# Fitting a minibinder to a DUF4440 domain

A phenylalanine, set on a helix beside a leucine and a lysine, gave this site its character. It belonged to a DUF4440 domain-containing protein from Pseudomonadota, the target of an 82-residue minibinder. All structures and binding changes described here came from computation, with no laboratory measurement.

Target sequence: MQLSFWHWAICAALIAAPVQAGQEVGDYRSLPKDLAAAATAYDLAQFKSNRPELERLLADDYTLAGSSGKNQTKAEYIADAVAPGSKTSYVAISQQVTKVWPGGAVLGGMVDAKGYNHGKAFSIRARFVDVWAKRNGQWQVIFTQVNEAP

Starting binder: SLDDAKRLVRLLIEFLRDDNKDIGIDLEEAREAVEEADSEAALEELLERILRAIEKNDDDDDEKRVLLAHIRAILAYFEDDD

Backbone model:
Amino acid sequence: MQLSFWHWAICAALIAAPVQAGQEVGDYRSLPKDLAAAATAYDLAQFKSNRPELERLLADDYTLAGSSGKNQTKAEYIADAVAPGSKTSYVAISQQVTKVWPGGAVLGGMVDAKGYNHGKAFSIRARFVDVWAKRNGQWQVIFTQVNEAP
Amino acid sequence: SLDDAKRLVRLLIEFLRDDNKDIGIDLEEAREAVEEADSEAALEELLERILRAIEKNDDDDDEKRVLLAHIRAILAYFEDDD
Repeated sequence: MQLSFWHWAICAALIAAPVQAGQEVGDYRSLPKDLAAAATAYDLAQFKSNRPELERLLADDYTLAGSSGKNQTKAEYIADAVAPGSKTSYVAISQQVTKVWPGGAVLGGMVDAKGYNHGKAFSIRARFVDVWAKRNGQWQVIFTQVNEAP
Repeated sequence: SLDDAKRLVRLLIEFLRDDNKDIGIDLEEAREAVEEADSEAALEELLERILRAIEKNDDDDDEKRVLLAHIRAILAYFEDDD
């Protein structure tokens, strides 16, 4: 009997989860295991601004369509994420949306995030959608739409 | 898979080392344990020790809460009926 099994059973009995509480990371338990692992790694890579993982998990043809009306390439997005003075200090995901089909997925929701971008503080609430594709046995994000929300 | 699980835990340990967190765990020893692990159960046990060590830290900031949430998400990844 693993200690983690009893840990989960005890925690479930003691915790009443609030309705509509945000989560600091996506809930991927219902996804195929390989996609769940990729999405978890991507959330962590974004939170910690990890260039090697961002390069692995973003497709070479990745496009970010943001609120500014300018699209960003993979290289431009990663450069911003890892720039000196850029970091994420808080993230919460809510209203999570998941759609999965053979070779593709949409993972999205609302995000509340705080941190610094090029040394300037930011605090945003946004709607986002990530489009994932499985290519050569690997899940990668091919497209993100993100819009700031009221 | 064991490779995916190792990647997730390795990434976590790297972040702890980069942040210079003193959580009472030898992070170099932990990194070696990840590379030597031959099962997801070994990785799960290591991750639970890291979780407990971080929870004992008296930091009370947003980054700790997000980090703990990621650790719990990785632990949930190990919880399956395969």

The binder's first and fourth helices lay against the target's A37, T40, A41, L44 and F47, with the target's K33, K48 and E53 around the edges. Each mutant was built from and compared with the working design, the best up to that point. All mutations were in the binder.

## E14D + A73V

E14 grazed target N50, and A73 rested on target V25. On the matter of this pair, predicted binding improved, and the mutant became the working design. D14 made no steady contact, while V73 kept target V25 and added T40. The branched side chain probably filled spare room, though neither mutation was tested alone.

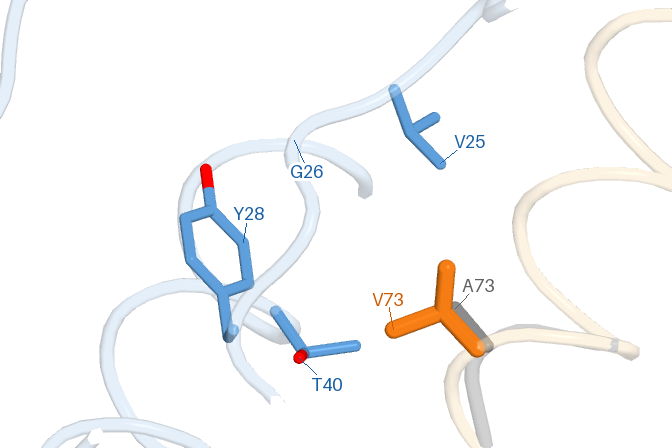
A73V near target V25, Y28 and T40, with the old side chain gray, the new one orange and target residues blue. In every panel, a dashed line is a polar contact in that particular model; the discussion ignores those that don't recur across predictions.

## D4E + D19N + V73H

D4 lay against target A37, D19 formed a salt bridge with target K48, and V73 touched target V25 and T40. The modelled interface was far worse than the working design's, and the mutant was dropped. No reliable placement emerged. Losing the charge at 19 or crowding position 73 could have been responsible.

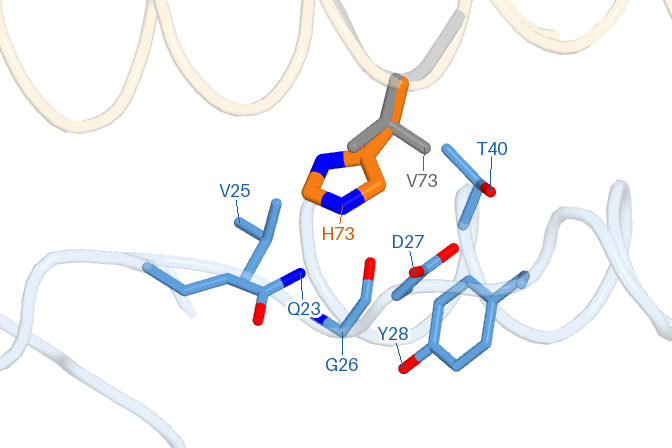
V73H, laid onto the earlier pose, near target V25, Y28 and T40.

## D19E + K21P

D19 paired with target K48, while K21 had no lasting contact. As for this mutant, it ended up binding worse in the prediction and was set aside. E19 preserved the salt bridge and P21 stayed clear of the target, but binder H70 lost target D43. Proline may have altered its loop; the contacts offered no clear explanation.

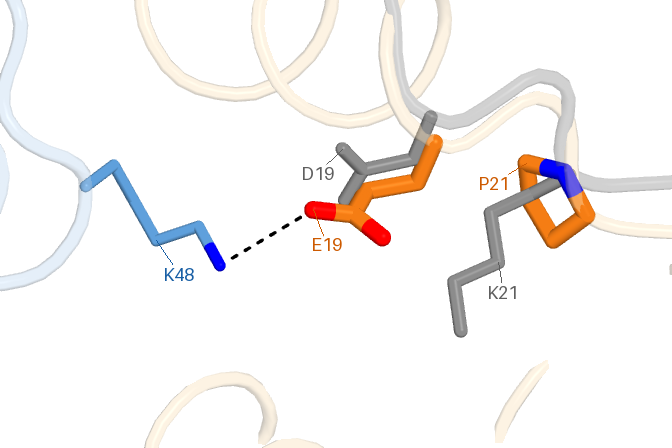
D19E + K21P, with target K48.

## R7A + L12Y + F15M

R7 formed a salt bridge with target E53, L12 brushed target L44, and F15 met target L44, K48 and N50. Predicted binding suffered greatly, and none of the three was kept. The binder had no dependable pose, plausibly because a charge pair and an aromatic contact were removed together.

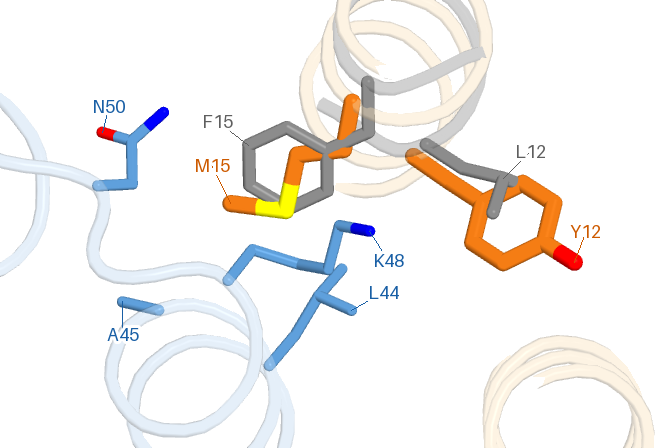
F15M + L12Y near target L44, K48 and N50.

## A76E + D81E

A76 rested on target R29, and D81 hardly reached target K33. The computed interface was worse than the working design's, which was retained. E81 gained a salt bridge to target K33, but E76 only skimmed R29 and K33. Binder V66 and H70 also lost target Y90 and F47, respectively. A peripheral charge pair apparently could not offset the weaker packing.

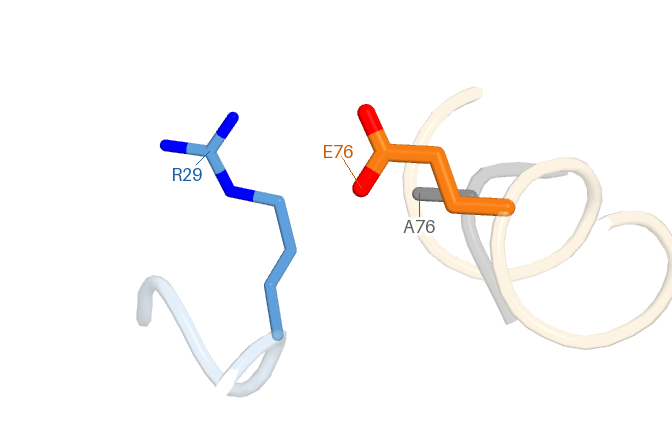
A76E beside target R29.

## L8Y + L11D + A69K

L8 covered target A37, T40 and A41, L11 touched target L44 and E53, and A69 met target V25. This binder ended up far worse in predicted binding and was discarded. Its position became uncertain. Tyrosine may have been too large for the alanine patch, and aspartate would have put a negative charge beside target L44 and E53.

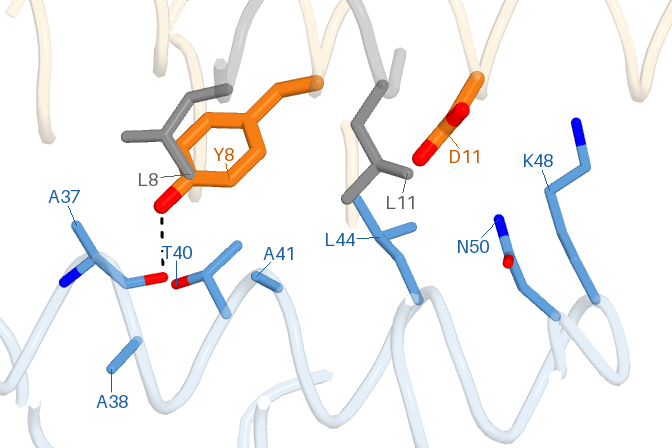
L8Y + L11D near target A37, T40, A41 and L44.

## D19E + D80A + D81P

D19 paired with target K48, D80 had no steady partner, and D81 grazed target K33. Here predicted binding improved, and all three entered the working design. E19 kept its salt bridge. Target K33 gained a backbone hydrogen bond with A80 and salt bridges with binder E40 and D82, although P81 scarcely touched it. Since D19E had also appeared in a weaker mutant, the reshaped tail seemed the likelier cause.

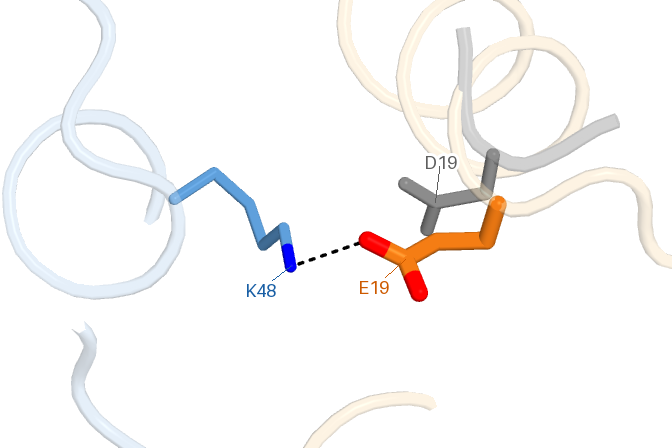
D19E beside target K48.

## L8V + A69Q

L8 spanned target A37, T40 and A41, and A69 now lay against target E24. The modelled interface was far worse than the working design's, so neither mutation stayed. V8 no longer reached target A37, and Q69 made only glancing contacts. The binder shifted, with its H70 leaving target F47. Valine was perhaps too short, though glutamine could also have moved the pose.

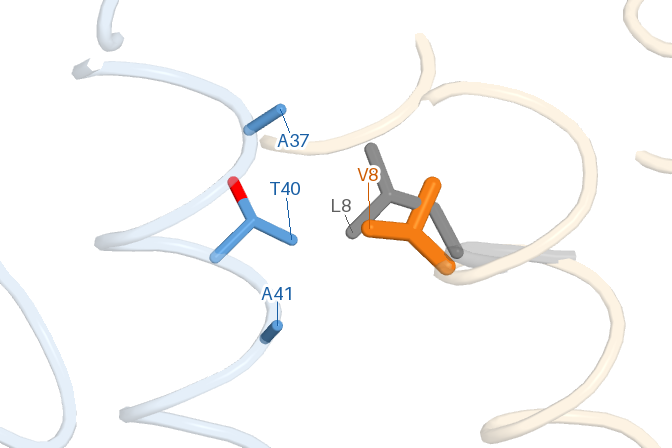
L8V facing target A37, T40 and A41.

## R65K + H70F

R65 formed a salt bridge with target E24, and H70 touched target V25, L44 and F47. As for this pair, the binder ended up with better predicted binding and became the working design. K65 gave up the bridge and barely met target Y90, while binder D62 gained a bridge to target K114. F70 sat against target D43, L44 and F47. Its nonpolar ring probably suited that largely hydrophobic surface better than histidine, although the effect was not isolated.

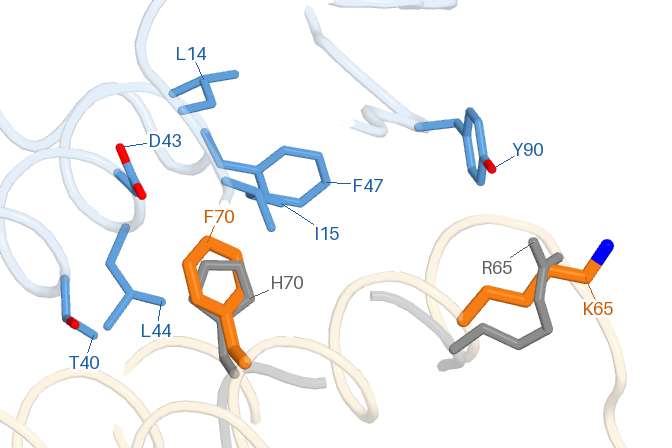
H70F + R65K near target D43, L44, F47 and Y90.

## L11K + F78Y

L11 contacted target A41, L44 and E53, whereas F78 only brushed target K33. Predicted binding suffered severely, and the pair was rejected. No trustworthy pose remained. With aspartate and lysine both appearing in much poorer mutants, position 11 seemed to need a nonpolar side chain.

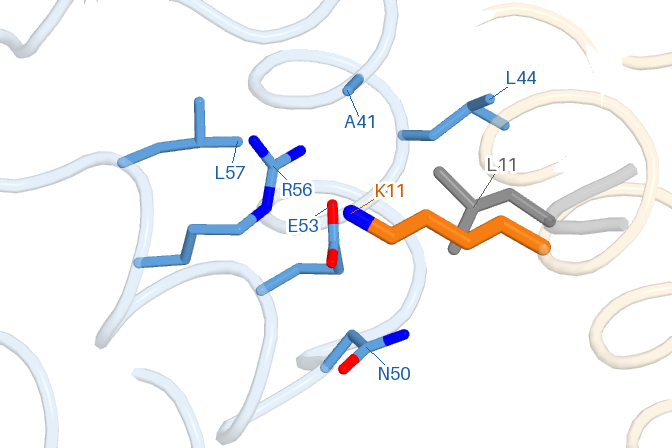
L11K, laid onto the earlier pose, near target A41, L44 and E53.

## E63N + F70R

E63 bridged to target K87 and touched target S89, while F70 covered target D43, L44 and F47. The computed interface fell far below the working design's, and the mutant was dropped. N63 had no steady contact, and R70 kept target L44 and F47 without pairing with D43. Both the lost bridge and a charge on hydrophobic surface may have contributed.

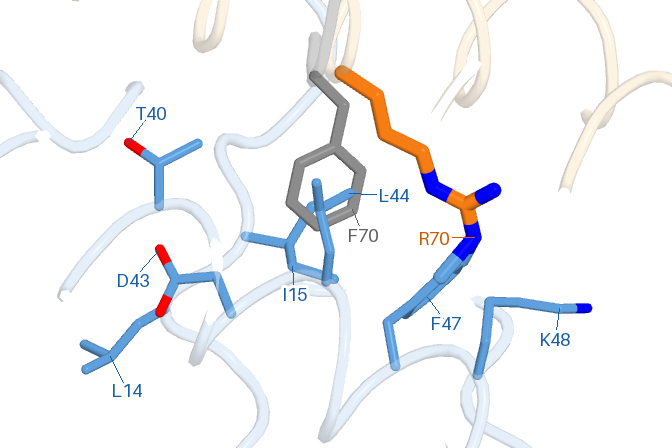
F70R near target D43, L44 and F47.

## D18W + V73M

D18 had a salt bridge to target K48, and V73 rested on target T40. The binder ended up binding worse in the model, and both mutations were left behind. W18 merely grazed target N50. M73 spread across target V25, G26, Y28 and T40, but binder L11 lost target L44. The broader contact apparently did not repay these losses.

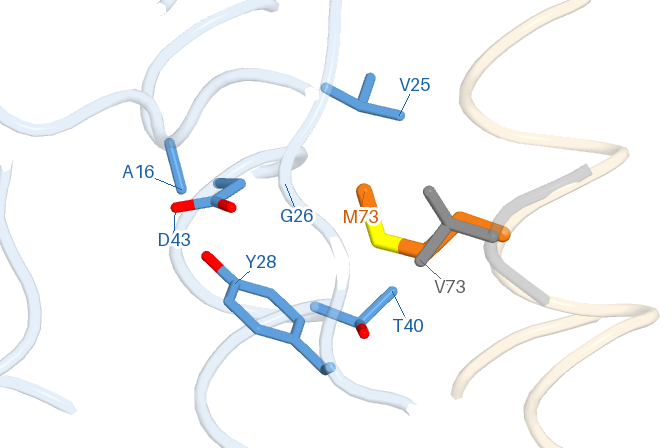
V73M among target V25, G26, Y28 and T40.

## I25F + V73A

Binder I25 had no steady target contact, and V73 touched target T40. Predicted binding suffered, so the working design stood. F25 remained off the interface, A73 traded target T40 for V25, and binder F70 lost target F47. This reversal supported the idea that valine had helped earlier, though I25F could have affected the fold.

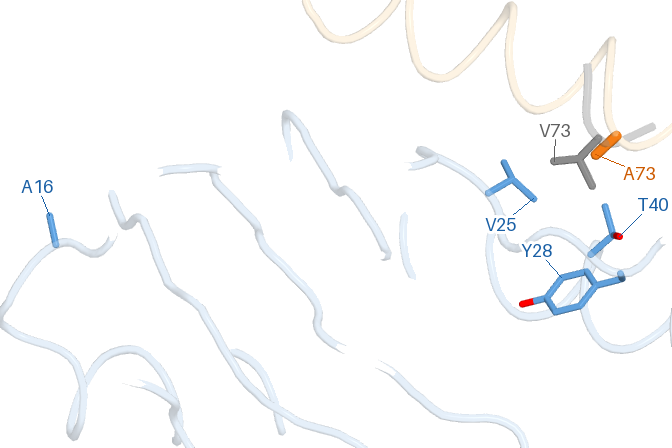
V73A near target V25, Y28 and T40.

## F70Q + P81D

F70 lay on target D43, L44 and F47, and P81 skimmed target K33. The modelled interface was much poorer than the working design's, and the pair was discarded. Q70 retained only target L44 and F47, D81 had no stable partner, and binder D62 lost its bridge to target K114. A flexible amide was probably a poor substitute for the ring.

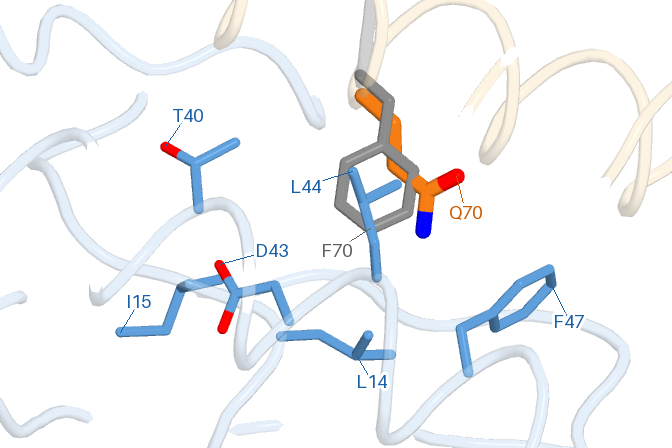
F70Q near target D43, L44 and F47.

## R7K + D62G + F70M

R7 paired with target E53 and lay against R56, D62 engaged target Y90 and K114, and F70 met target D43, L44 and F47. This binder ended up far worse in predicted binding and was not kept. Both salt bridges vanished, and M70 exchanged target F47 for V25. Hydrophobicity alone may have been insufficient at 70, but the lost bridges clouded that inference.

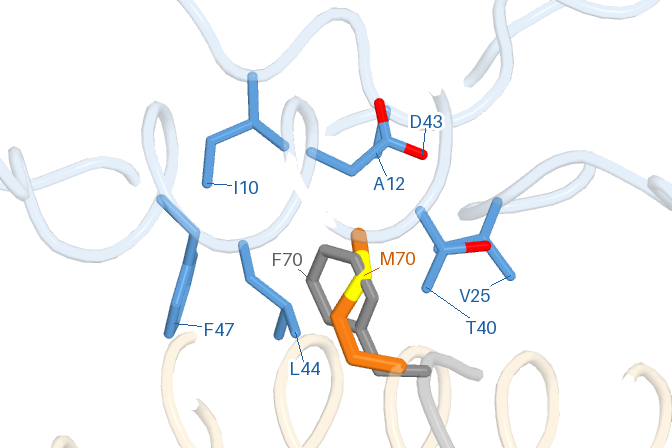
F70M near target V25, D43, L44 and F47.

## R7K + D82Y

R7 and D82 formed salt bridges with target E53 and K33, respectively. Predicted binding suffered heavily, leaving the working design unchanged. K7 again missed target E53 while staying near the like-charged R56, and Y82 barely reached target K33. Arginine's longer reach probably mattered, although the tail also lost its charge pair.

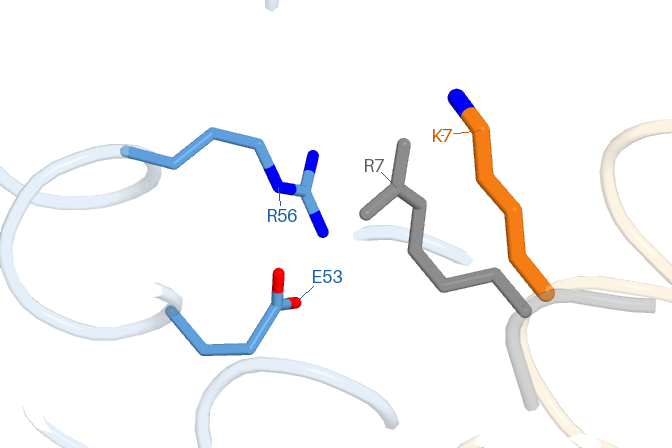
R7K near target E53 and R56.

## E40A + P81F

Binder E40 and P81 each touched target K33 only lightly at this stage. The computed interface was far worse than the working design's, and the mutant was rejected. It had no reliable pose, which such faint contacts did not explain. Proline may have been shaping the tail.

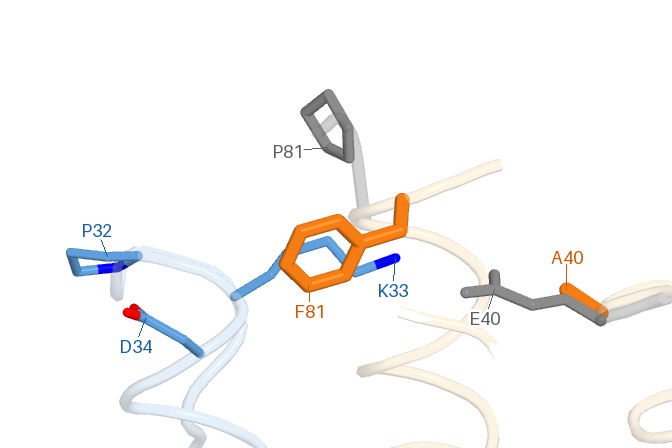
P81F + E40A, laid onto the earlier pose, near target P32, K33 and D34.

## The resulting design

The best design carried E14D + D19E + R65K + H70F + A73V + D80A + D81P. Its interface was confidently modelled, and its predicted binding was far better than that of the starting binder.

Final binder: SLDDAKRLVRLLIDFLRDENKDIGIDLEEAREAVEEADSEAALEELLERILRAIEKNDDDDDEKKVLLAFIRVILAYFEAPD

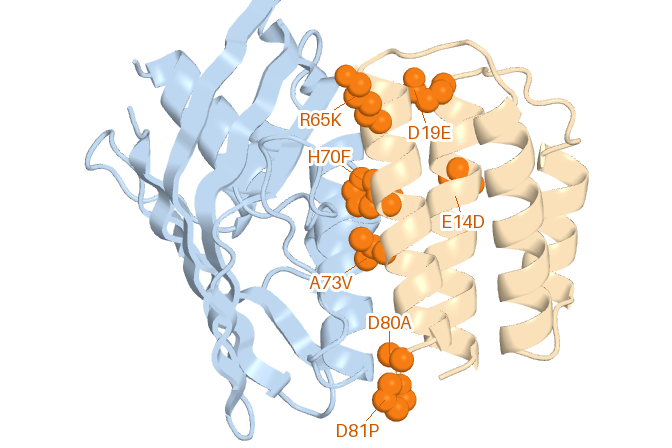
The whole final complex, with the target pale blue, the binder pale orange and side chains that differ from the start as orange spheres.

## What the target asks of a binder

Although no mutation was tested singly, the predictions favored a well-fitted nonpolar center. Binder L8 and L11 covered the target's A37, A41 and L44, while F15, V66 and F70 gathered around target F47. Among the residues tried, phenylalanine fared best at binder position 70, and compact valine at 73, against target T40.

Around the rim, they favored binder R7 for target E53, and acidic side chains for the target's lysines: 18 and 19 for K48, 62 for K114, 63 for K87 and 82 for K33. Binder Y77 and A80 also held target K33 through backbone hydrogen bonds, with P81 possibly setting the tail's shape.

The predictions argued against charged or polar residues at binder positions 11 and 70, resizing the side chains at 8 and 73, replacing R7 even with lysine, and giving up established salt bridges for extra bulk.